# Reading a Nanobody Interface Through Its Substitutions

The target is a polymerase nucleotidyl transferase domain-containing protein from the Parcubacteria group.

Target sequence: MSEKEKTSQIIKETLIKNGADFVALFGSFARGNEKAGSDVDILVNFKKPISLFDHAGIEIDLENKTGRKVDLVTEKSLSKYMRPFIMNELVTLYEGR

Starting nanobody binder, numbered sequentially rather than by an antibody scheme: QVQLQESGGGLVQPGGSLRLSCAASGFTVSDHTMSWVRQAPGEGREWVSSIRGNGGKTYYADSVKGRFTIARDNVKNTLYLLMDSLKSDDTAVYYCAKKATYEPGGEPQQYWGQGTQVTVSS

Folding the sequences together gives this model.
Amino acid sequence: MSEKEKTSQIIKETLIKNGADFVALFGSFARGNEKAGSDVDILVNFKKPISLFDHAGIEIDLENKTGRKVDLVTEKSLSKYMRPFIMNELVTLYEGR
Amino acid sequence: QVQLQESGGGLVQPGGSLRLSCAASGFTVSDHTMSWVRQAPGEGREWVSSIRGNGGKTYYADSVKGRFTIARDNVKNTLYLLMDSLKSDDTAVYYCAKKATYEPGGEPQQYWGQGTQVTVSS
Repeated sequence: MSEKEKTSQIIKETLIKNGADFVALFGSFARGNEKAGSDVDILVNFKKPISLFDHAGIEIDLENKTGRKVDLVTEKSLSKYMRPFIMNELVTLYEGR
Repeated sequence: QVQLQESGGGLVQPGGSLRLSCAASGFTVSDHTMSWVRQAPGEGREWVSSIRGNGGKTYYADSVKGRFTIARDNVKNTLYLLMDSLKSDDTAVYYCAKKATYEPGGEPQQYWGQGTQVTVSS
């Protein structure tokens, strides 16, 4: 299993456990041009709102498990200026109920 | 084998309407994020709209918001783009895309159709 595959599976499993109903990658991991030390950029949706403390806790958990800096972006926080770029390059990890 | 076939393009006057269709085979449209992307002559591809697999949440580029509607018919396994209030700037080849989905043991791959031409001219 490749490092990208392992990283993606960790992200999917961790976020599902935390109540996510949609998980996708964007940025260099989605484009397939990530480098050693690249951040992992994640678009997520949670069925129920999560607190800022829970959000930060999830990011830290992901960083510990993947060994990479994680940028966890919720659909609620997605700016209209970023949206076209992010939506154009998404790679979906999970589309739950 | 994943296949996407767009149709419904044509010549229309400004202010007119069109409905684009994207017949899908080899996968279930409602299980995946689907998108419409367009390419005007001499331009790069421009994202237009997306619909999520679960829950059907929709997203639109600012340039089309309020004028275009993305939809799907799960019985026909077909994606639609309903275009109203068309402008000359909407002239482009429109492509249906299945966004890449990561599967264990495989490489993610995005699929495109052949495109359908929309021309808006007076």

Every structure and outcome here comes from a prediction model's assessment of the interface, with nothing measured in a laboratory.

## The binder's CDR2 and CDR3 loops

Problem 1. With the starting design as the reference, what does Arg52Tyr+Asn54Tyr do in the binder's CDR2?

Solution. The calculation sees little difference, and the reference stays. Neither design docks reliably, so the aromatic rings have no trustworthy partners.

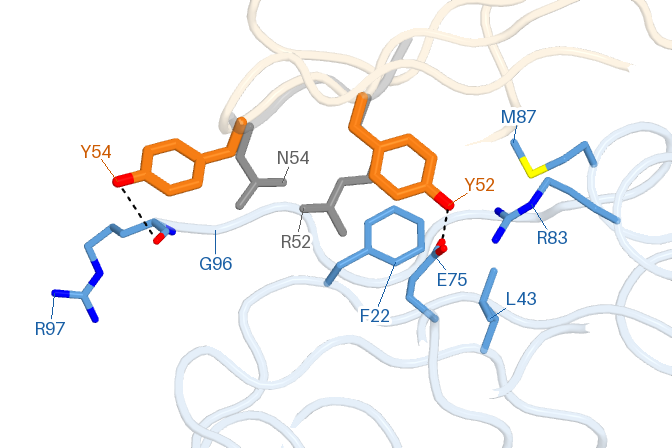
Arg52Tyr+Asn54Tyr, with old side chains gray, new ones orange, and target residues, including Phe22, Glu75 and Arg97, blue. Only one of the repeated predictions is pictured each time, with dashes for its possible hydrogen bonds; the text follows the consensus of the predictions, so the two can differ.

Problem 2. How does Thr101Ile, trading a hydroxyl for hydrocarbon in CDR3, fare?

Solution. It scores below the reference and is dropped. The binder's placement remains uncertain, so contacts cannot say why.

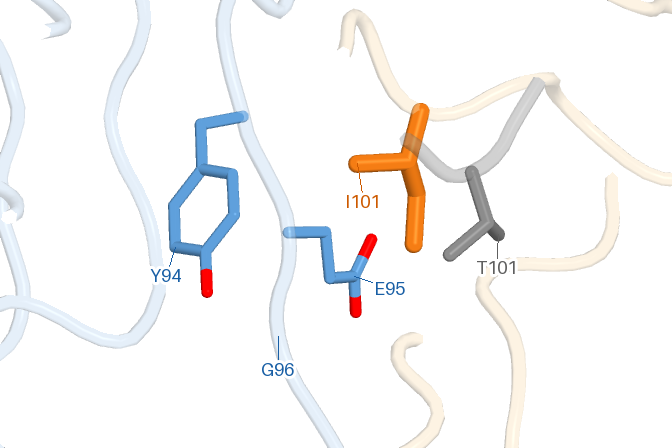
Thr101Ile near target Tyr94, Glu95 and Gly96, with the old binder laid onto the new pose.

Problem 3. What follows from Ser50Arg+Lys99Glu, adding a charge in CDR2 and reversing one in CDR3?

Solution. Predicted affinity decreases. With no dependable complex and two simultaneous changes, neither charge can be singled out.

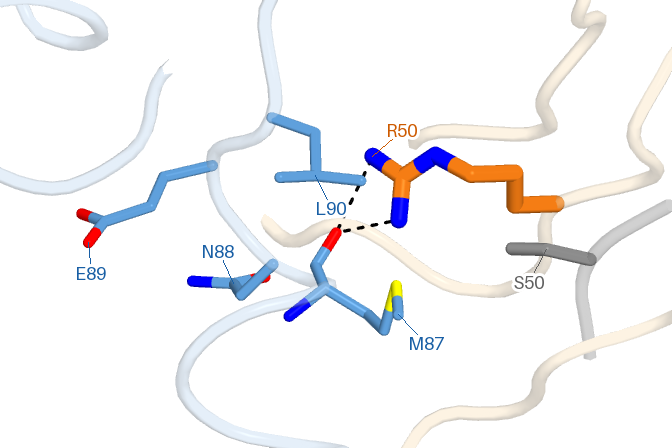
Ser50Arg beside target Met87, Asn88, Glu89 and Leu90.

Problem 4. What happens when Tyr102Arg replaces a CDR3 ring with a flexible cation?

Solution. The substitution is expected to hurt. The ring may be useful, but the docking is too uncertain to show how.

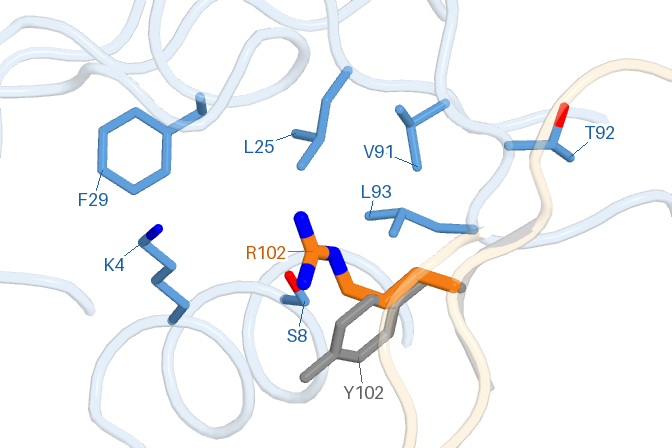
Tyr102Arg among target residues including Lys4, Ser8 and Leu93.

Problem 5. Does it matter if Arg52Ser+Gly53Lys shifts a positive charge one place along CDR2?

Solution. The pair is disfavored by the calculation, again without a reliable structure to interpret. The starting design remains the reference.

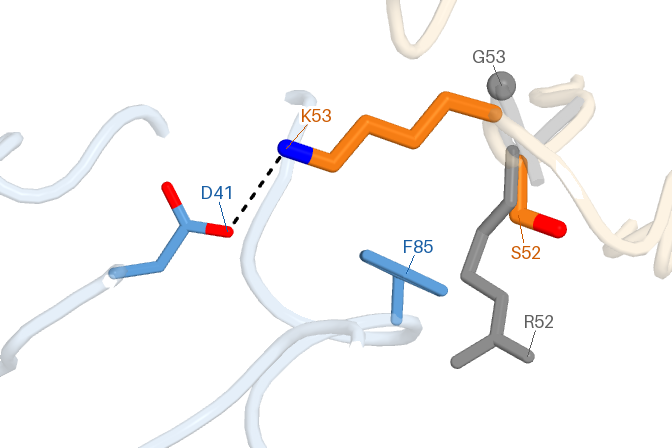
Arg52Ser+Gly53Lys near target Asp41 and Phe85, with the old binder laid onto the new pose.

## Across CDR1, CDR2 and CDR3

Problem 6. What comes of Asp31Trp+Lys57Arg, in CDR1 and CDR2 respectively?

Solution. This is a predicted gain and becomes the reference. The model now places the binder confidently, with Trp31 against target Arg97 and Arg57 against target Glu75. An indole can stack on arginine, and guanidinium suits an acidic neighbor, but this step does not separate their contributions.

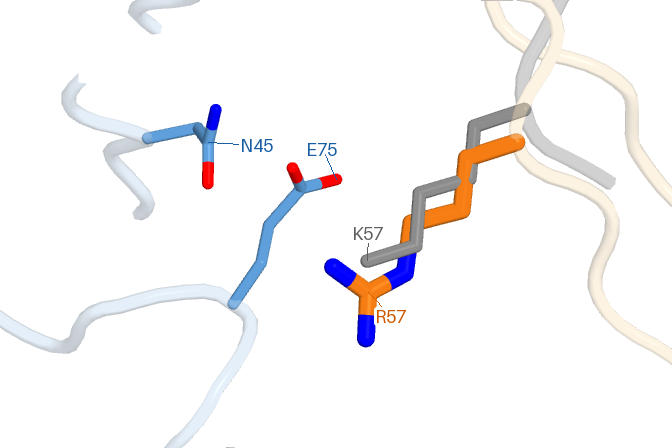
Lys57Arg with target Asn45 and Glu75.

Problem 7. How does the calculation respond when Lys99Leu removes a CDR3 charge?

Solution. The result is about level, and Lys99 stays. The lysine hydrogen-bonds to the backbone of target Asn88, whereas leucine rests on target Leu90. Binder Arg57 also loses its packing against target Glu75. The hydrophobic contact may roughly repay these losses.

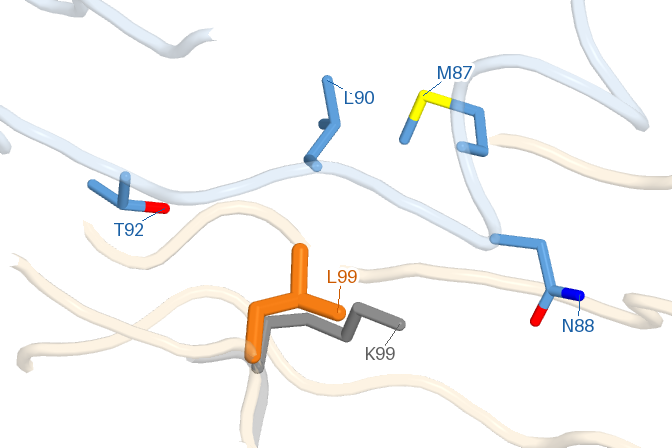
Lys99Leu near target Asn88, Leu90 and Thr92.

Problem 8. What is the effect of His32Lys in CDR1?

Solution. Predicted affinity is essentially unchanged, so the reference holds. Either side chain only grazes target Glu95, and lysine forms no salt bridge. An added hydrogen bond from the binder's Ala100 backbone to target Thr92 brings no evident benefit.

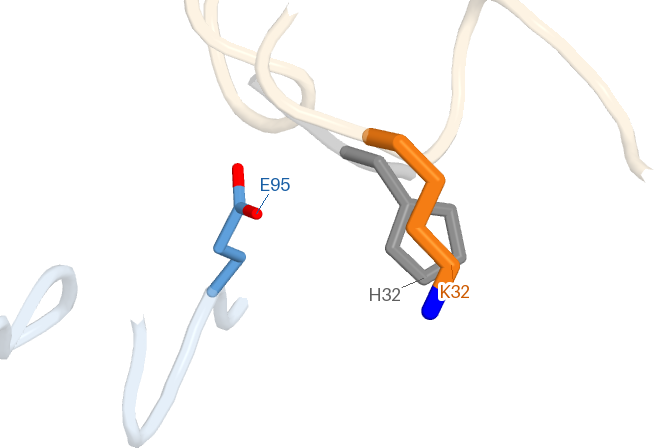
His32Lys beside target Glu95.

Problem 9. Where does Tyr59Val, in CDR2, leave the design?

Solution. It scores below the reference. Tyr59 hydrogen-bonds to target Glu75 and lies against the target's helical Arg83 and Met87; with valine, the model no longer settles on a placement. Valine probably lacks both the reach and the hydroxyl that this partly polar, partly greasy patch accommodates.

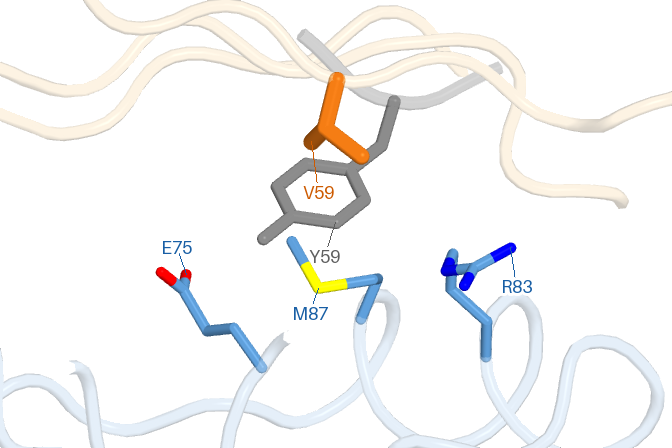
Tyr59Val with target Glu75, Arg83 and Met87.

Problem 10. What does Asn54Gln+Lys99Leu+Ala100Pro do across CDR2 and CDR3?

Solution. It roughly ties with the reference and is not kept. Asn54 hydrogen-bonds to target Asp21; the longer glutamine instead reaches target Arg97 and bonds to its backbone, while both touch target Gly96. Leu99 repeats the exchange of step 7, and Pro100 preserves alanine's contacts with target Val91 and Thr92. Binder Arg57 and Tyr59 lose packing on target Glu75 and Met87 respectively, perhaps offsetting any gains.

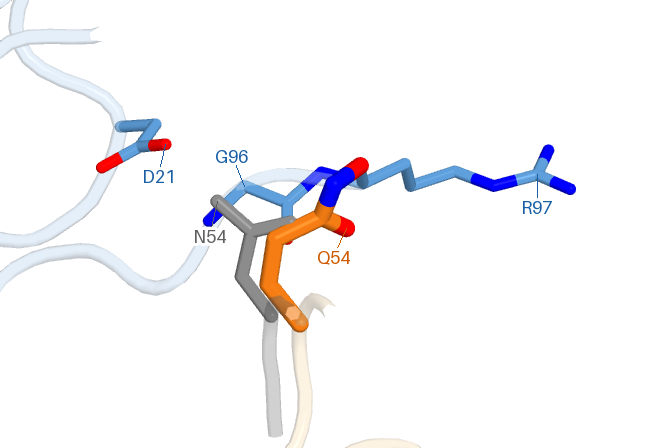
Asn54Gln with target Asp21, Gly96 and Arg97.

Problem 11. How do the hydrophobic side chains of Arg52Leu+Ala100Met fare in those same loops?

Solution. The calculation is indifferent, and the reference stands. Leu52 keeps arginine's packing on target Phe22 but gives up its salt bridge to target Glu75. Met100, like alanine, touches target Val91 and pairs backbone to backbone with target Thr92. Either the salt bridge is dispensable or methionine compensates.

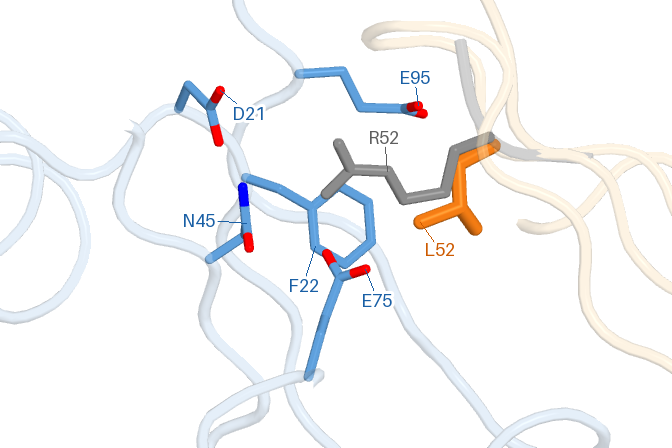
Arg52Leu among target residues including Phe22, Glu75 and Glu95.

Problem 12. What happens when Ser50Arg+Gly53Arg puts two more arginines in CDR2?

Solution. The predicted loss is large. In the reference, Ser50 brushes target Met87 and the Gly53 backbone hydrogen-bonds to target Glu95; the variant has no dependable placement. Bulk at these small residues may crowd the interface, though either could be responsible.

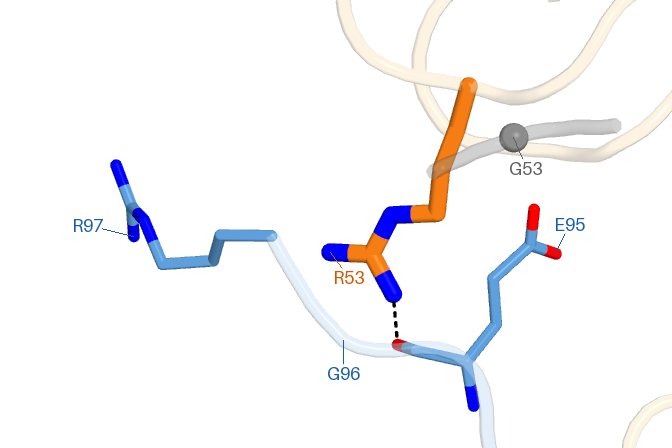
Gly53Arg near target Glu95, Gly96 and Arg97.

## Along CDR3 and its neighboring loops

Problem 13. What is the verdict on Asn54Gln+Ala100Pro+Gln110Thr, one substitution in CDR2 and two in CDR3?

Solution. Predicted affinity increases, and all three carry forward. Gln54 gives up asparagine's contacts with target Asp21 and Gly96 to lie against target Glu95. That glutamate gains a salt bridge from binder Arg52 and loses hydrogen bonding to binder Thr33, while binder Thr101 settles against target Thr92. Pro100 keeps alanine's contacts and may stiffen the loop; neither residue at binder position 110 has a steady partner. The credit belongs to the combination.

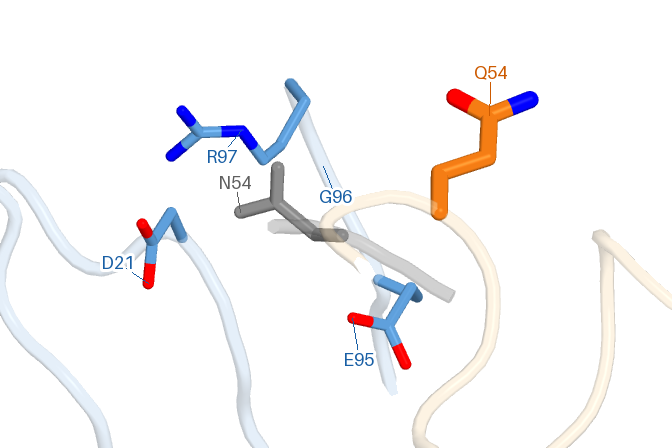
Asn54Gln beside target Asp21, Glu95, Gly96 and Arg97.

Problem 14. How does Lys99Leu fare on this reference?

Solution. It is favored by the calculation and kept. Leucine again trades the hydrogen bond to target Asn88 for packing on target Leu90. Binder Asp62 now meets target Lys80, and binder Arg52 stops packing on target Glu75. Since the same substitution is neutral in step 7, its value seems to depend on context. This design differs from that of step 10 only by Gln110Thr, suggesting an indirect role for Thr110 that contacts do not explain.

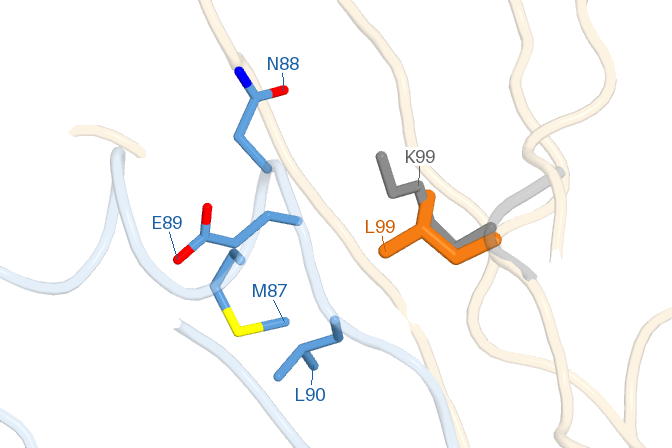
Lys99Leu with target Met87, Asn88, Glu89 and Leu90.

Problem 15. What do the polar side chains of Gly53Asn+Thr101Asn+Gly105Asp bring to CDR2 and CDR3?

Solution. The variant scores far below the reference. Asn53 engages target Glu95 more closely than glycine does, and binder Pro104 gains packing on target Glu5. However, Asn101 loses threonine's fit against target Thr92, and Asp105 loses glycine's backbone hydrogen bond to target Glu5. Repulsion between those two acids is a plausible contributor, though not an isolated one.

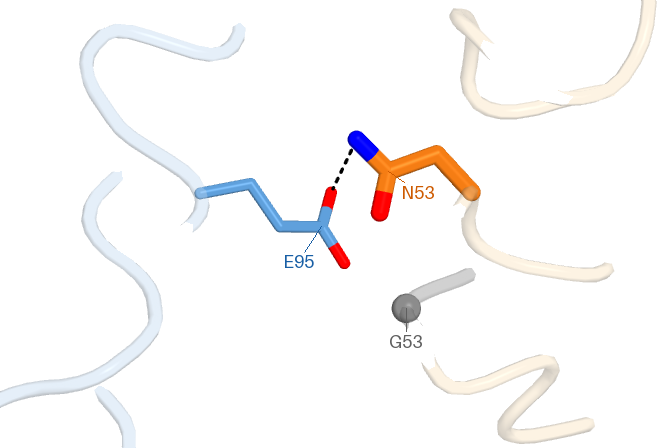
Gly53Asn next to target Glu95.

Problem 16. What results from Trp31Asp+Gly106Val, restoring the original CDR1 residue and adding a branched side chain to CDR3?

Solution. The pair is expected to help and becomes the reference. Contacts offer no explanation: Trp31 by now has no consistent partner, nor does Asp31, and Val106 loses glycine's glancing touch on target Glu5. Tryptophan, introduced in step 6, appears unnecessary in this background.

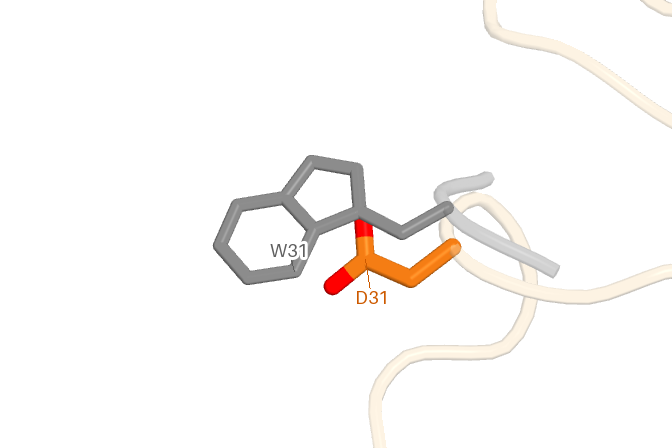
Trp31Asp, with no target residue near enough to draw.

Problem 17. How does Arg57Glu+Pro104Asn, reversing a CDR2 charge and replacing a CDR3 proline, compare?

Solution. Predicted affinity decreases sharply, and reliable docking disappears. Arg57 packs against target Glu75 and forms a salt bridge with it, so glutamate there is probably repelled. Pro104 only skims target Glu5, but removing its ring may also loosen the loop.

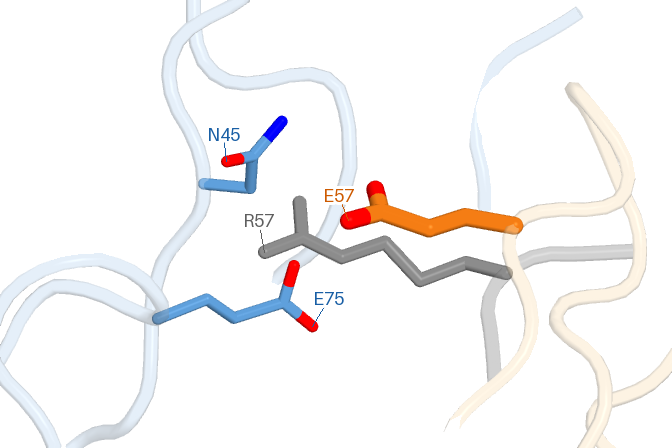
Arg57Glu with target Asn45 and Glu75.

Problem 18. What about Ser50Thr+Arg57His+Leu99Ile, chemically related replacements in CDR2 and CDR3?

Solution. They bring a large predicted loss and are discarded. Thr50 presses closer to target Met87 and Ile99 still meets target Leu90, but the shorter, mostly neutral His57 scarcely reaches target Glu75. Binder Arg52 switches a salt bridge from target Glu95 to target Asp21, while binder Thr33 regains hydrogen bonding to target Glu95. The binder also loses its Tyr60 backbone bond to target Arg83 and its Thr101 packing on target Thr92. Losing the Arg57 salt bridge may matter, but the substitutions cannot be separated.

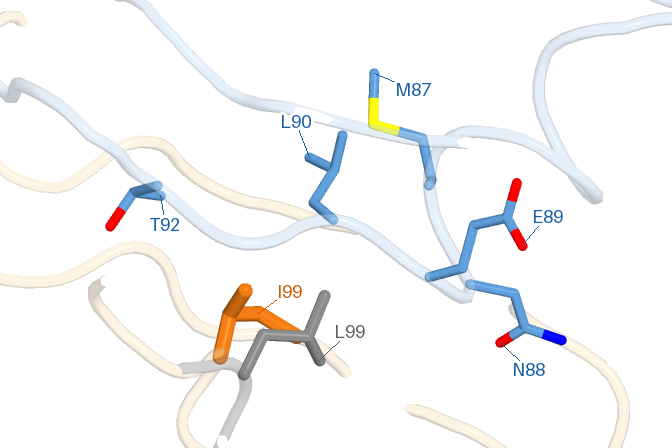
Leu99Ile near target Asn88, Leu90 and Thr92.

## The whole interface

The best design is the reference from step 16. It carries Asn54Gln+Lys57Arg+Lys99Leu+Ala100Pro+Gly106Val+Gln110Thr, scores far above the start, and has a confidently predicted interface.

Final sequence: QVQLQESGGGLVQPGGSLRLSCAASGFTVSDHTMSWVRQAPGEGREWVSSIRGQGGRTYYADSVKGRFTIARDNVKNTLYLLMDSLKSDDTAVYYCAKLPTYEPGVEPQTYWGQGTQVTVSS

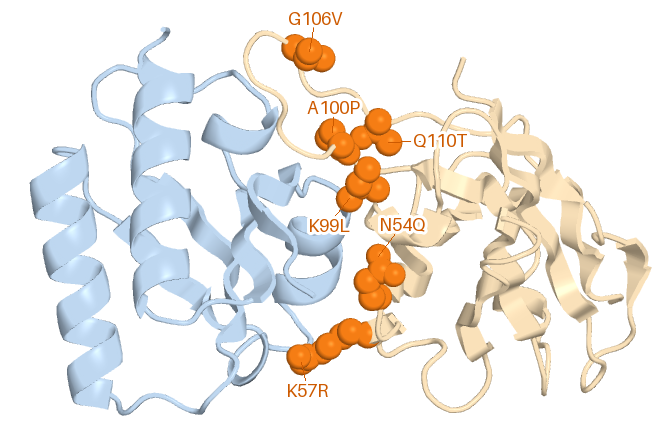
The final complex, with the target pale blue, the binder pale orange, and side chains that differ from the start as orange spheres.

The predictions favor positive charge facing the target's acids: binder Arg57 at target Glu75, and the apparently more replaceable Arg52 at target Glu75 and Glu95. Against the target helix spanning Arg83 to Asn88, they favor the aromatic Tyr59, supported by framework Trp47 and the Tyr60 backbone.

Along target Leu90 to Leu93, the favored CDR3 combines packing with backbone pairing. It offers hydrophobic Leu99, helpful in the right context, then Pro100, Thr101 and aromatic Tyr102, with the backbones of Pro100 and Tyr102 bonded to target Thr92. Binder Pro108 covers target Val91, and the Gly105 backbone bonds to target Glu5.

The predictions argue against the single substitutions Tyr59Val and, in the starting background, Thr101Ile and Tyr102Arg. More tentatively, because the evidence comes from combinations, they favor keeping binder positions 50, 53 and 105 small, and avoiding an acid or histidine at position 57.